# Designing a minibinder against YtxJ

The target is the bacillithiol system redox-active protein YtxJ from Flavobacteriaceae.

Target sequence: MGLFDDLFGKNDNLKSNSSLNWNYLEETDLNQIDETSFKKPVVLFKHSTRCIISKMALKEFEKQHSISSDKMDLYLLDLLNHRHISNEIAERYAVTHQSPQILVISEGKCIYHNSHDGINANHLKAFV

Starting minibinder: GPYAEIEVLVELTPDVQAYAEIEEDKNGRWRLELFVYTPKRGMRKFEFEGPLSELIREFKRIVREFLGSKENYEIEVEGDVDVELFR

The two are predicted to dock like this:
Amino acid sequence: MGLFDDLFGKNDNLKSNSSLNWNYLEETDLNQIDETSFKKPVVLFKHSTRCIISKMALKEFEKQHSISSDKMDLYLLDLLNHRHISNEIAERYAVTHQSPQILVISEGKCIYHNSHDGINANHLKAFV
Amino acid sequence: GPYAEIEVLVELTPDVQAYAEIEEDKNGRWRLELFVYTPKRGMRKFEFEGPLSELIREFKRIVREFLGSKENYEIEVEGDVDVELFR
């Protein structure tokens, strides 16, 4: 472990182990999400841990991520355990539930969403 | 509104799966989005529109083509529909 890290500088595997600052959406308080969204954009990522399509979309999103956490907050929703929160998101922001799905919330409104193979972290650069 | 949403997950192994989203629009028209993953073929997407019975038929045909017999896979359905329709 340490010897090879010293020889090659920083550990490249550390970047592949997700350096994203995920917040986990495990409680239903979308009022707090809306309040935060007036300070900076909030990203909601709906993820199913049993679905290979969702796993691949999340992995690709994490690989493409380049936006600093001080410019954008990231929330991950576990659909297996918290499906009702996804239904509340769909109702509040008027975006039909899909899985996987990404939404960008700004000033209490969904200003962008995409799903499945349309999820691409590079598209989020437009919102910072 | 009162239009239905159905999700179907079929798992032969963690790396061989099919996932479908089926929606009814406000006019009673149904749409199927079907994603299939196998290591050999990668991710494949299929889309259909039409009566629900026809979409279920297309779902079964494609799942059997890519994943084989349903006797060897797990199936889960979310929505107000009988899971046996998808077997």
């Amino acid at each position: 472990m340490g010897l090879f890290d010293d020889l090659f500088g920083k550990n490249d595997n550390l970047k592949s182990n997700s350096s994203l600052n995920w917040n986990y959406l495990e409680e239903t308080d979308l009022n707090q999400i809306d309040e935060t969204s007036f300070k900076k954009p909030v990203v909601l990522f709906k993820h199913s841990t049993r679905c290979i399509i969702s796993k691949m979309a999340l992995k690709e999103f994490e690989k493409q991520h380049s936006i600093s956490s001080d410019k954008m907050d990231l929330y991950l929703l576990d659909l297996l355990n918290h499906r009702h929160i996804s239904n509340e998101i769909a109702e509040r922001y008027a975006v039909t539930h899909q899985s996987p799905q990404i939404l960008v919330i700004s000033e209490g409104k969904c200003i962008y969403h995409n799903s499945h193979d349309g999820i691409n972290a590079n598209h989020l650069k437009a919102f910072v | 509104g009162p239009y239905a949403e159905i999700e179907v997950l079929v798992e032969l192994t963690p790396d061989v799966q099919a996932y479908a989203e089926i929606e009814e629009d406000k006019n009673g028209r149904w749409r199927l989005e079907l994603f299939v993953y196998t290591p050999k073929r990668g991710m494949r997407k299929f889309e259909f529109e039409g009566p629900l019975s026809e979409l279920i038929r297309e779902f079964k045909r494609i799942v059997r083509e890519f994943l084989g017999s349903k006797e060897n896979y797990e199936i889960e359905v979310e929505g107000d529909v009988d899971v046996e329709l998808f077997r």

Every structure here, and every gain, loss or tie, is a computational estimate rather than a measurement.

## The binder's central strands

The first variant combines E7N, Y19V and F35I. Binder E7 forms a salt bridge with target R83 and a hydrogen bond with H97, Y19 packs against target C51 and S99, and F35 against target I53 and H116. The trio is predicted to be very damaging. The model finds no convincing pose, and the loss of a charge cannot be separated from the loss of two rings.

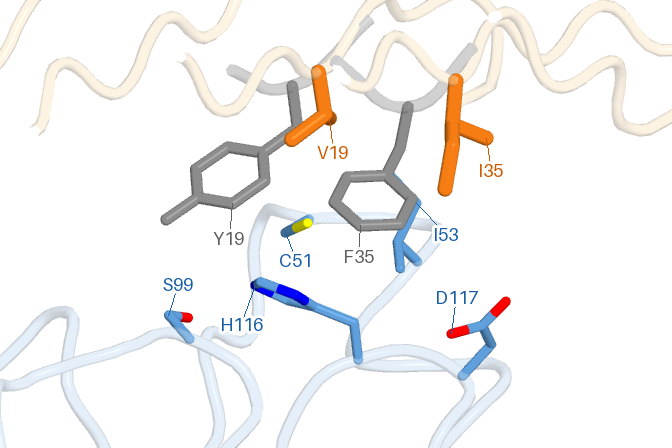
Y19V and F35I near target C51, I53, S99 and H116, with old side chains in gray, new ones in orange and target residues in blue. The close-ups each come from a single predicted structure, whose polar contacts are dashed; the discussion ignores those that don't recur across predictions.

Next come Q17N, E23Y and F35Y. Binder Q17 hydrogen-bonds to the backbone of target R50 and I52 and rests against I52. E23 grazes target T96 and Q98, while F35 covers I53 and H116. By the model, this variant is far less likely to bind. Its placement is uncertain; the shorter asparagine may fall short of the backbone, but either tyrosine could also be responsible.

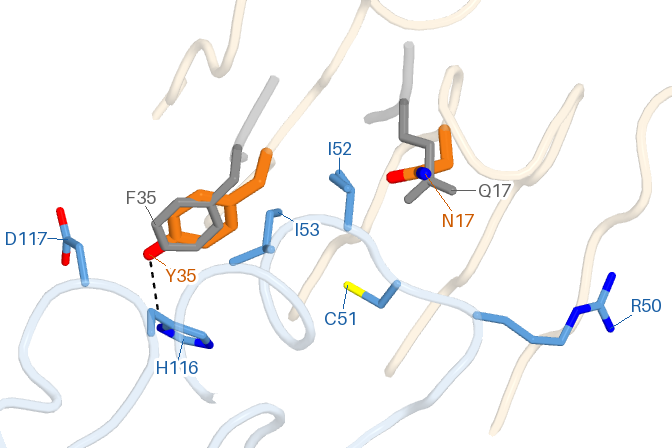
Q17N and F35Y beside target R50, I52, I53 and H116.

E5D, Q17I and Y19H alter the binder residues lying against target T96, R50 and I52, and C51 and S99, respectively. Predicted binding is much weaker, again without a reliable pose. Isoleucine cannot make glutamine's side-chain hydrogen bonds, which is one possible cause among the three mutations.

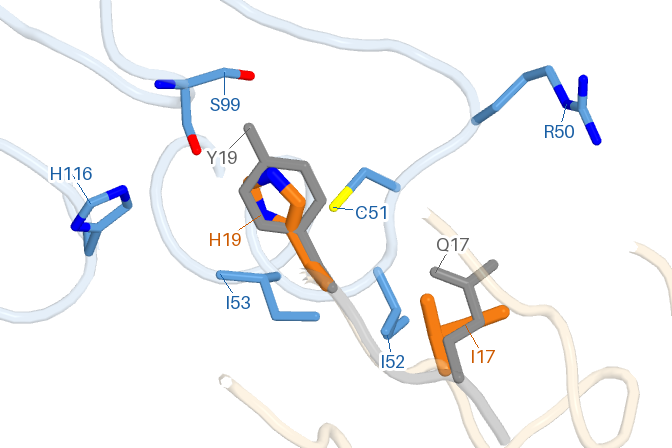
Y19H and Q17I near target R50, C51, I52 and S99, with the variant laid onto the earlier pose.

## The target loop from T96 to S99

E23H alone replaces the binder glutamate that skims target T96 and Q98. It is predicted to be highly advantageous, and this variant becomes the current lead. H23 brushes T96, H97 and Q98, too small a change in contacts to explain the gain. Perhaps a mostly neutral ring suits this edge better than a carboxylate with no charged partner.

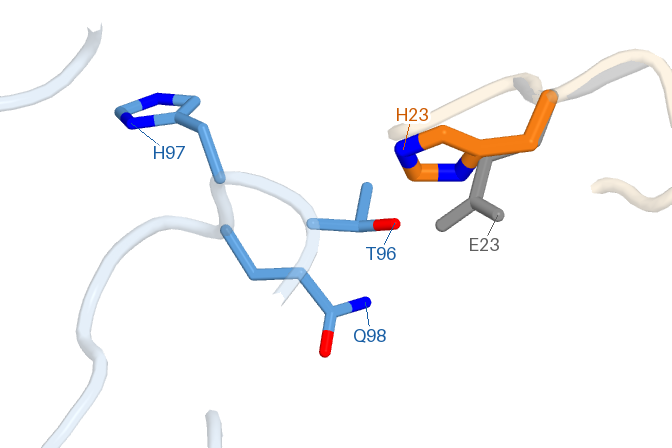
E23H beside target T96, H97 and Q98, with the old binder laid onto the new pose.

With H23 in place, E21T changes a binder residue that packs against and hydrogen-bonds to target Q98 and H116, and also bonds to the S99 backbone. The model expects far weaker binding. T21 only grazes H116. Binder Y19 gains contacts with target I53 and H116, and F35 with D117, but these apparently cannot replace a polar network that threonine is too short to reach.

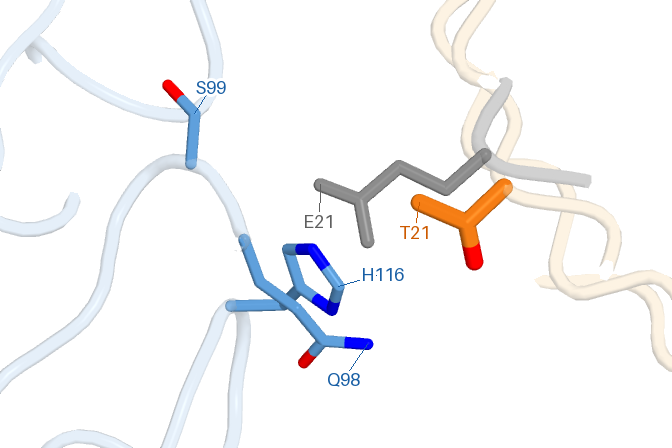
E21T with target Q98, S99 and H116.

## The patch around target I52, I53 and M56

D15E, M43L and F48Y are tested together. Binder D15 lightly touches target I52, M43 packs against I53 and M56, and F48 has no lasting contact. The set is predicted to be harmless but no improvement, so it is not kept. Neither E15 nor Y48 holds a contact, and L43 merely brushes I53, suggesting that close packing at position 43 is dispensable.

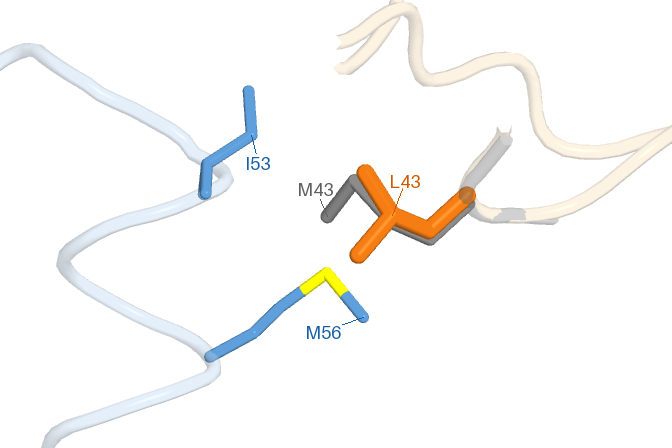
M43L next to target I53 and M56.

Another variant carries P14D, F35A and L52Y. Binder P14 grazes target I52, F35 lies on I53 and H116, and the binder's own L52, in its helix, makes no steady target contact. Binding becomes much less likely in the model, and no dependable pose emerges. Alanine could leave a gap where the ring sat, though the other mutations might disturb the binder's fold.

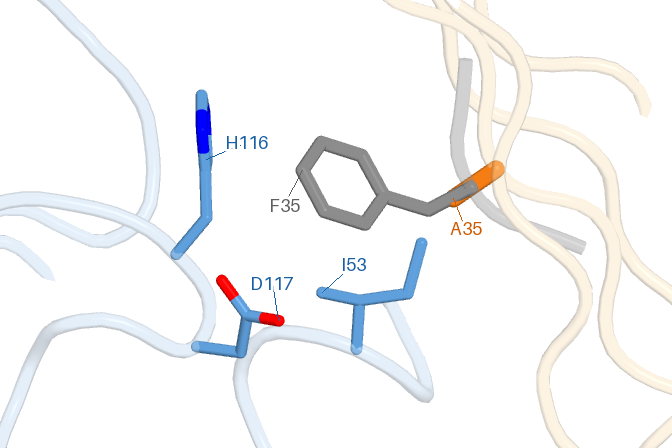
F35A facing target I53, H116 and D117.

Y37H swaps the binder ring that rests on target I52 and M56. It is predicted to be tolerated, with little change either way, and the current lead stays. Histidine packs against the same two residues, so tyrosine's size and hydroxyl seem unnecessary here.

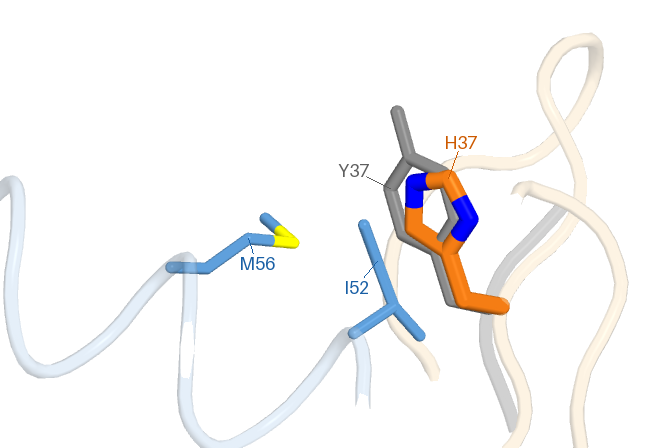
Y37H against target I52 and M56.

Q17N, Y19S and K45H follow. Binder Q17 bonds to the backbone of target R50 and I52, Y19 covers C51 and S99, and K45 forms a salt bridge with target D117. The combination is predicted to be very harmful. The model cannot place it with confidence, plausibly because hydrogen bonds, packing and a charge pair are all put at risk together.

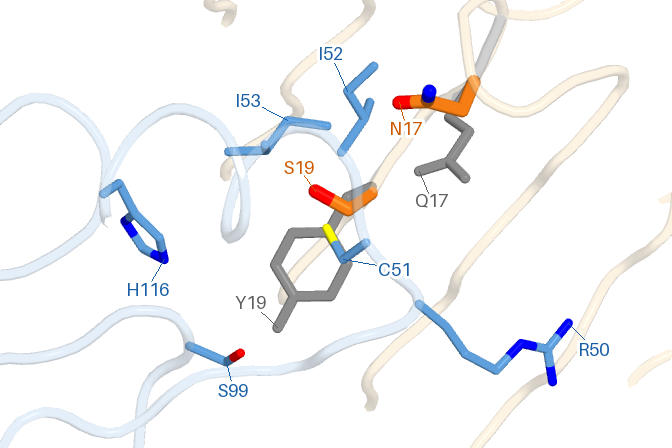
Q17N and Y19S near target R50, C51, I52 and S99, with the variant laid onto the earlier pose.

## Target R50 and its neighbors

E11D shortens a binder side chain that forms a salt bridge with target R50, while keeping its charge. This variant is predicted to bind far more weakly. D11 has no lasting contact and the pose shifts: binder E7 loses target R83 and H97, which pass to binder E5 and Y3, respectively. The likely lesson is that charge needs enough reach, and one methylene can affect how the whole binder sits.

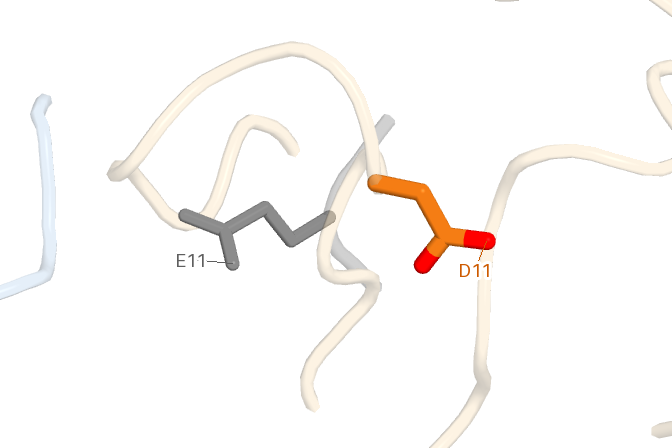
E11D, with the old binder laid onto the new pose and no target residue close enough to draw.

Q17E puts an acid in place of the binder amide that bonds to the backbone of target R50 and I52. The model rates it less likely to bind, though the drop is smaller than for E11D. E17 packs against target C51 and I52 and bonds to the backbone of I52 and I53, but no longer R50. Elsewhere, binder E78 pairs with target R83, and M43 leaves M56. Glutamine can both donate and accept hydrogen bonds, whereas charged glutamate only accepts, which may explain the cost.

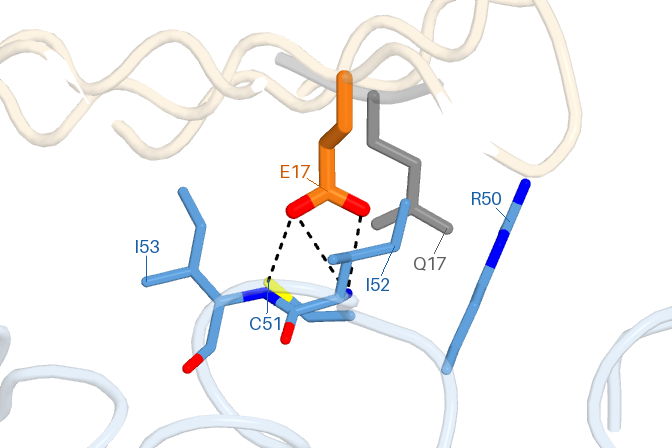
Q17E among target R50, C51, I52 and I53.

L9D, F35M and M43Q replace three hydrophobic binder residues. L9 sits lightly against target R50 and C51, F35 packs on I53 and H116, and M43 on I53 and M56. The predicted damage is large. M35 keeps both partners and Q43 keeps I53, but D9 has no stable contact. The pose moves, breaking binder E11's bridge to R50, while E5 takes over R83 and H97 from E7. Another acid near E7 and E11 may be unwelcome, although L9D is not tested alone.

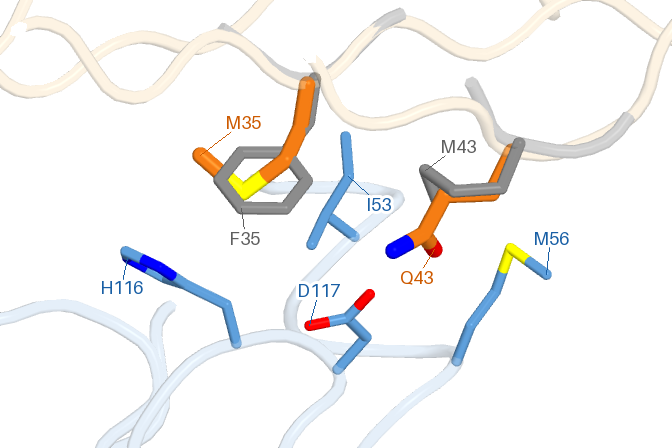
M43Q and F35M with target I53, M56, H116 and D117.

## The surfaces at target I52 and H116

D15E, E33I and Y37V come next. Binder D15 skims target I52, E33 hydrogen-bonds to Q98, and Y37 packs on I52 and M56. The variant is predicted to bind more tightly and becomes the current lead, carrying all three mutations along with H23. E15 still only skims I52, but I33 now packs against target H116, and V37 against I52 and I53. Branched hydrophobic residues may fit these surfaces well, and they also favor strands, though no single mutation can be credited.

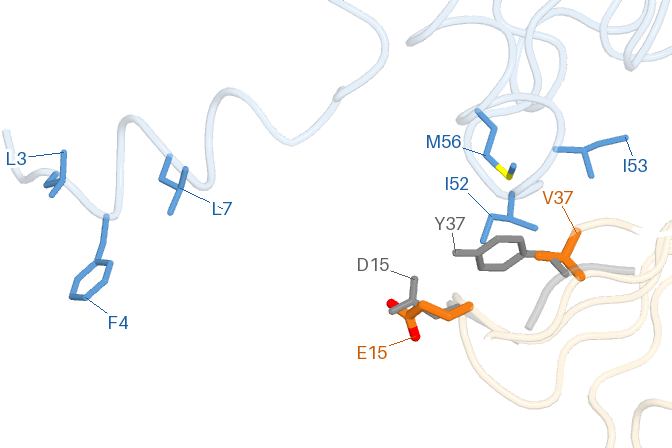
Y37V and D15E with target I52, I53, M56 and nearby L3, F4 and L7.

## The binder's acids and the target's polar groups

On this background, E5D, E7G and E21A change three binder glutamates. E5 brushes target R83, T96 and H97; E7 bonds to R83 and H97; and E21 ties together Q98, S99 and H116. By the model, the result is far less likely to bind. G7 has no steady contact, A21 just reaches H116, and binder Y19 loses S99. D5 packs on T96 and bonds to Q98, and binder E78 picks up R83, but these seem poor substitutes. As with E21T, a short residue at 21 loses the hydrogen bonds.

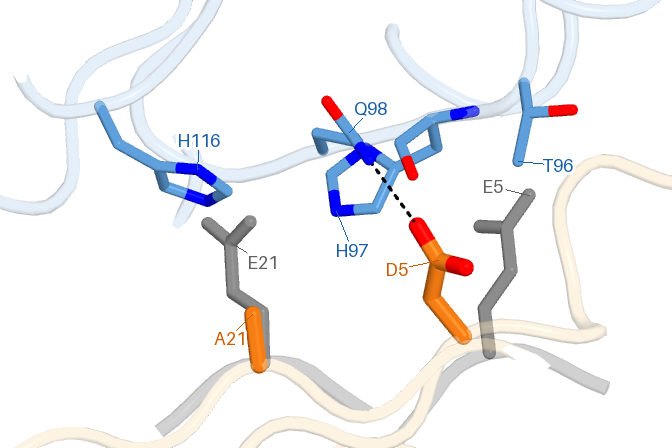
E21A and E5D near target T96, H97, Q98 and H116, with the old binder laid onto the new pose.

P2A, E11P and D80N change two binder loop residues with no regular target contact, plus the glutamate paired with target R50. Together they are predicted to be strongly harmful. None of the new residues holds a contact. Binder L9 leaves R50 and E7 loses R83 and H97, although E5 gains a bond to H97. The echo of E11D points toward the lost salt bridge, and proline may also distort the strand.

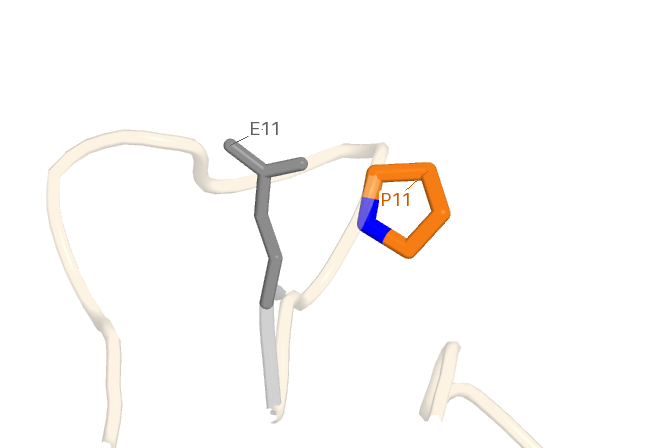
E11P, with the old binder laid onto the new pose and no target residue near enough to show.

E7Q, L9N and E76Q put amides at three binder positions. E7 engages target R83 and H97, L9 packs against R50, and E76 forms a salt bridge with R50. Much weaker binding is predicted. Q7 keeps the hydrogen bond to H97 but loses the R83 bridge, while N9 and Q76 make only glancing contacts. Binder E11 and Q17 also lose their bonds to R50. Neutral amides probably cannot stand in for the charges and packing around these arginines.

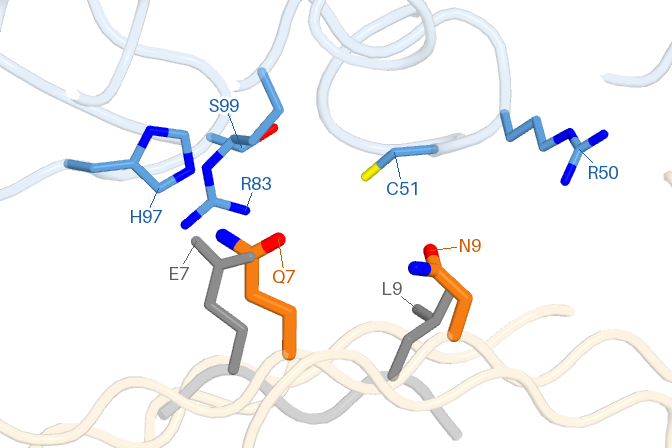
E7Q and L9N beside target R50, C51, R83, H97 and S99.

## The whole interface

The best design carries D15E, E23H, E33I and Y37V. It is predicted to bind much more tightly than the start, with a confidently modelled interface.

Its sequence: GPYAEIEVLVELTPEVQAYAEIHEDKNGRWRLILFVVTPKRGMRKFEFEGPLSELIREFKRIVREFLGSKENYEIEVEGDVDVELFR

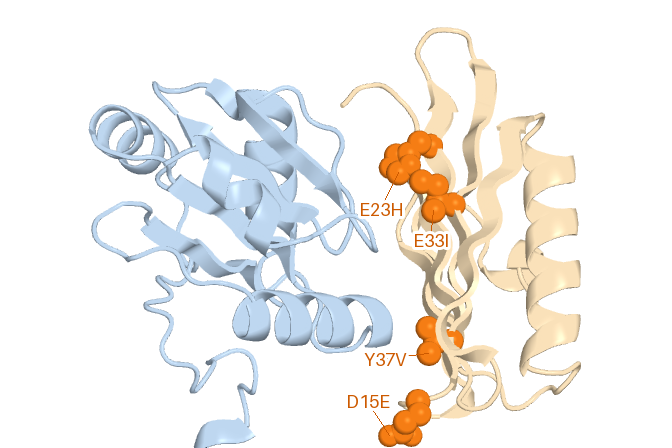
The final complex, with the target in pale blue, the binder in pale orange and side chains that differ from the start as orange spheres.

The predictions favor acids facing the target's arginines: binder E11, E74 and E76 at R50, and E7 at R83 and H97. They also favor long polar side chains, with Q17 reaching the backbone of target R50 and I52, and E21 reaching Q98, S99 and H116. Single mutations support E11, Q17 and E21 most directly, along with histidine at 23, which packs on target T96 in this design.

Around these, the favored design packs binder L9 on target R50, Y19 on C51 and S99, I33 and F35 on H116, and F35, V37 and M43 on I53, with V37 also covering I52. Binder K45 pairs with target D117. Evidence for most of these comes only from combined mutations, and positions 37 and 43 appear to allow some variety.

The predictions argue against shortening E11 or E21, making position 17 acidic, or removing several charges or rings at once. New contacts elsewhere repeatedly fail to make up for losing the polar ones at the center of this interface.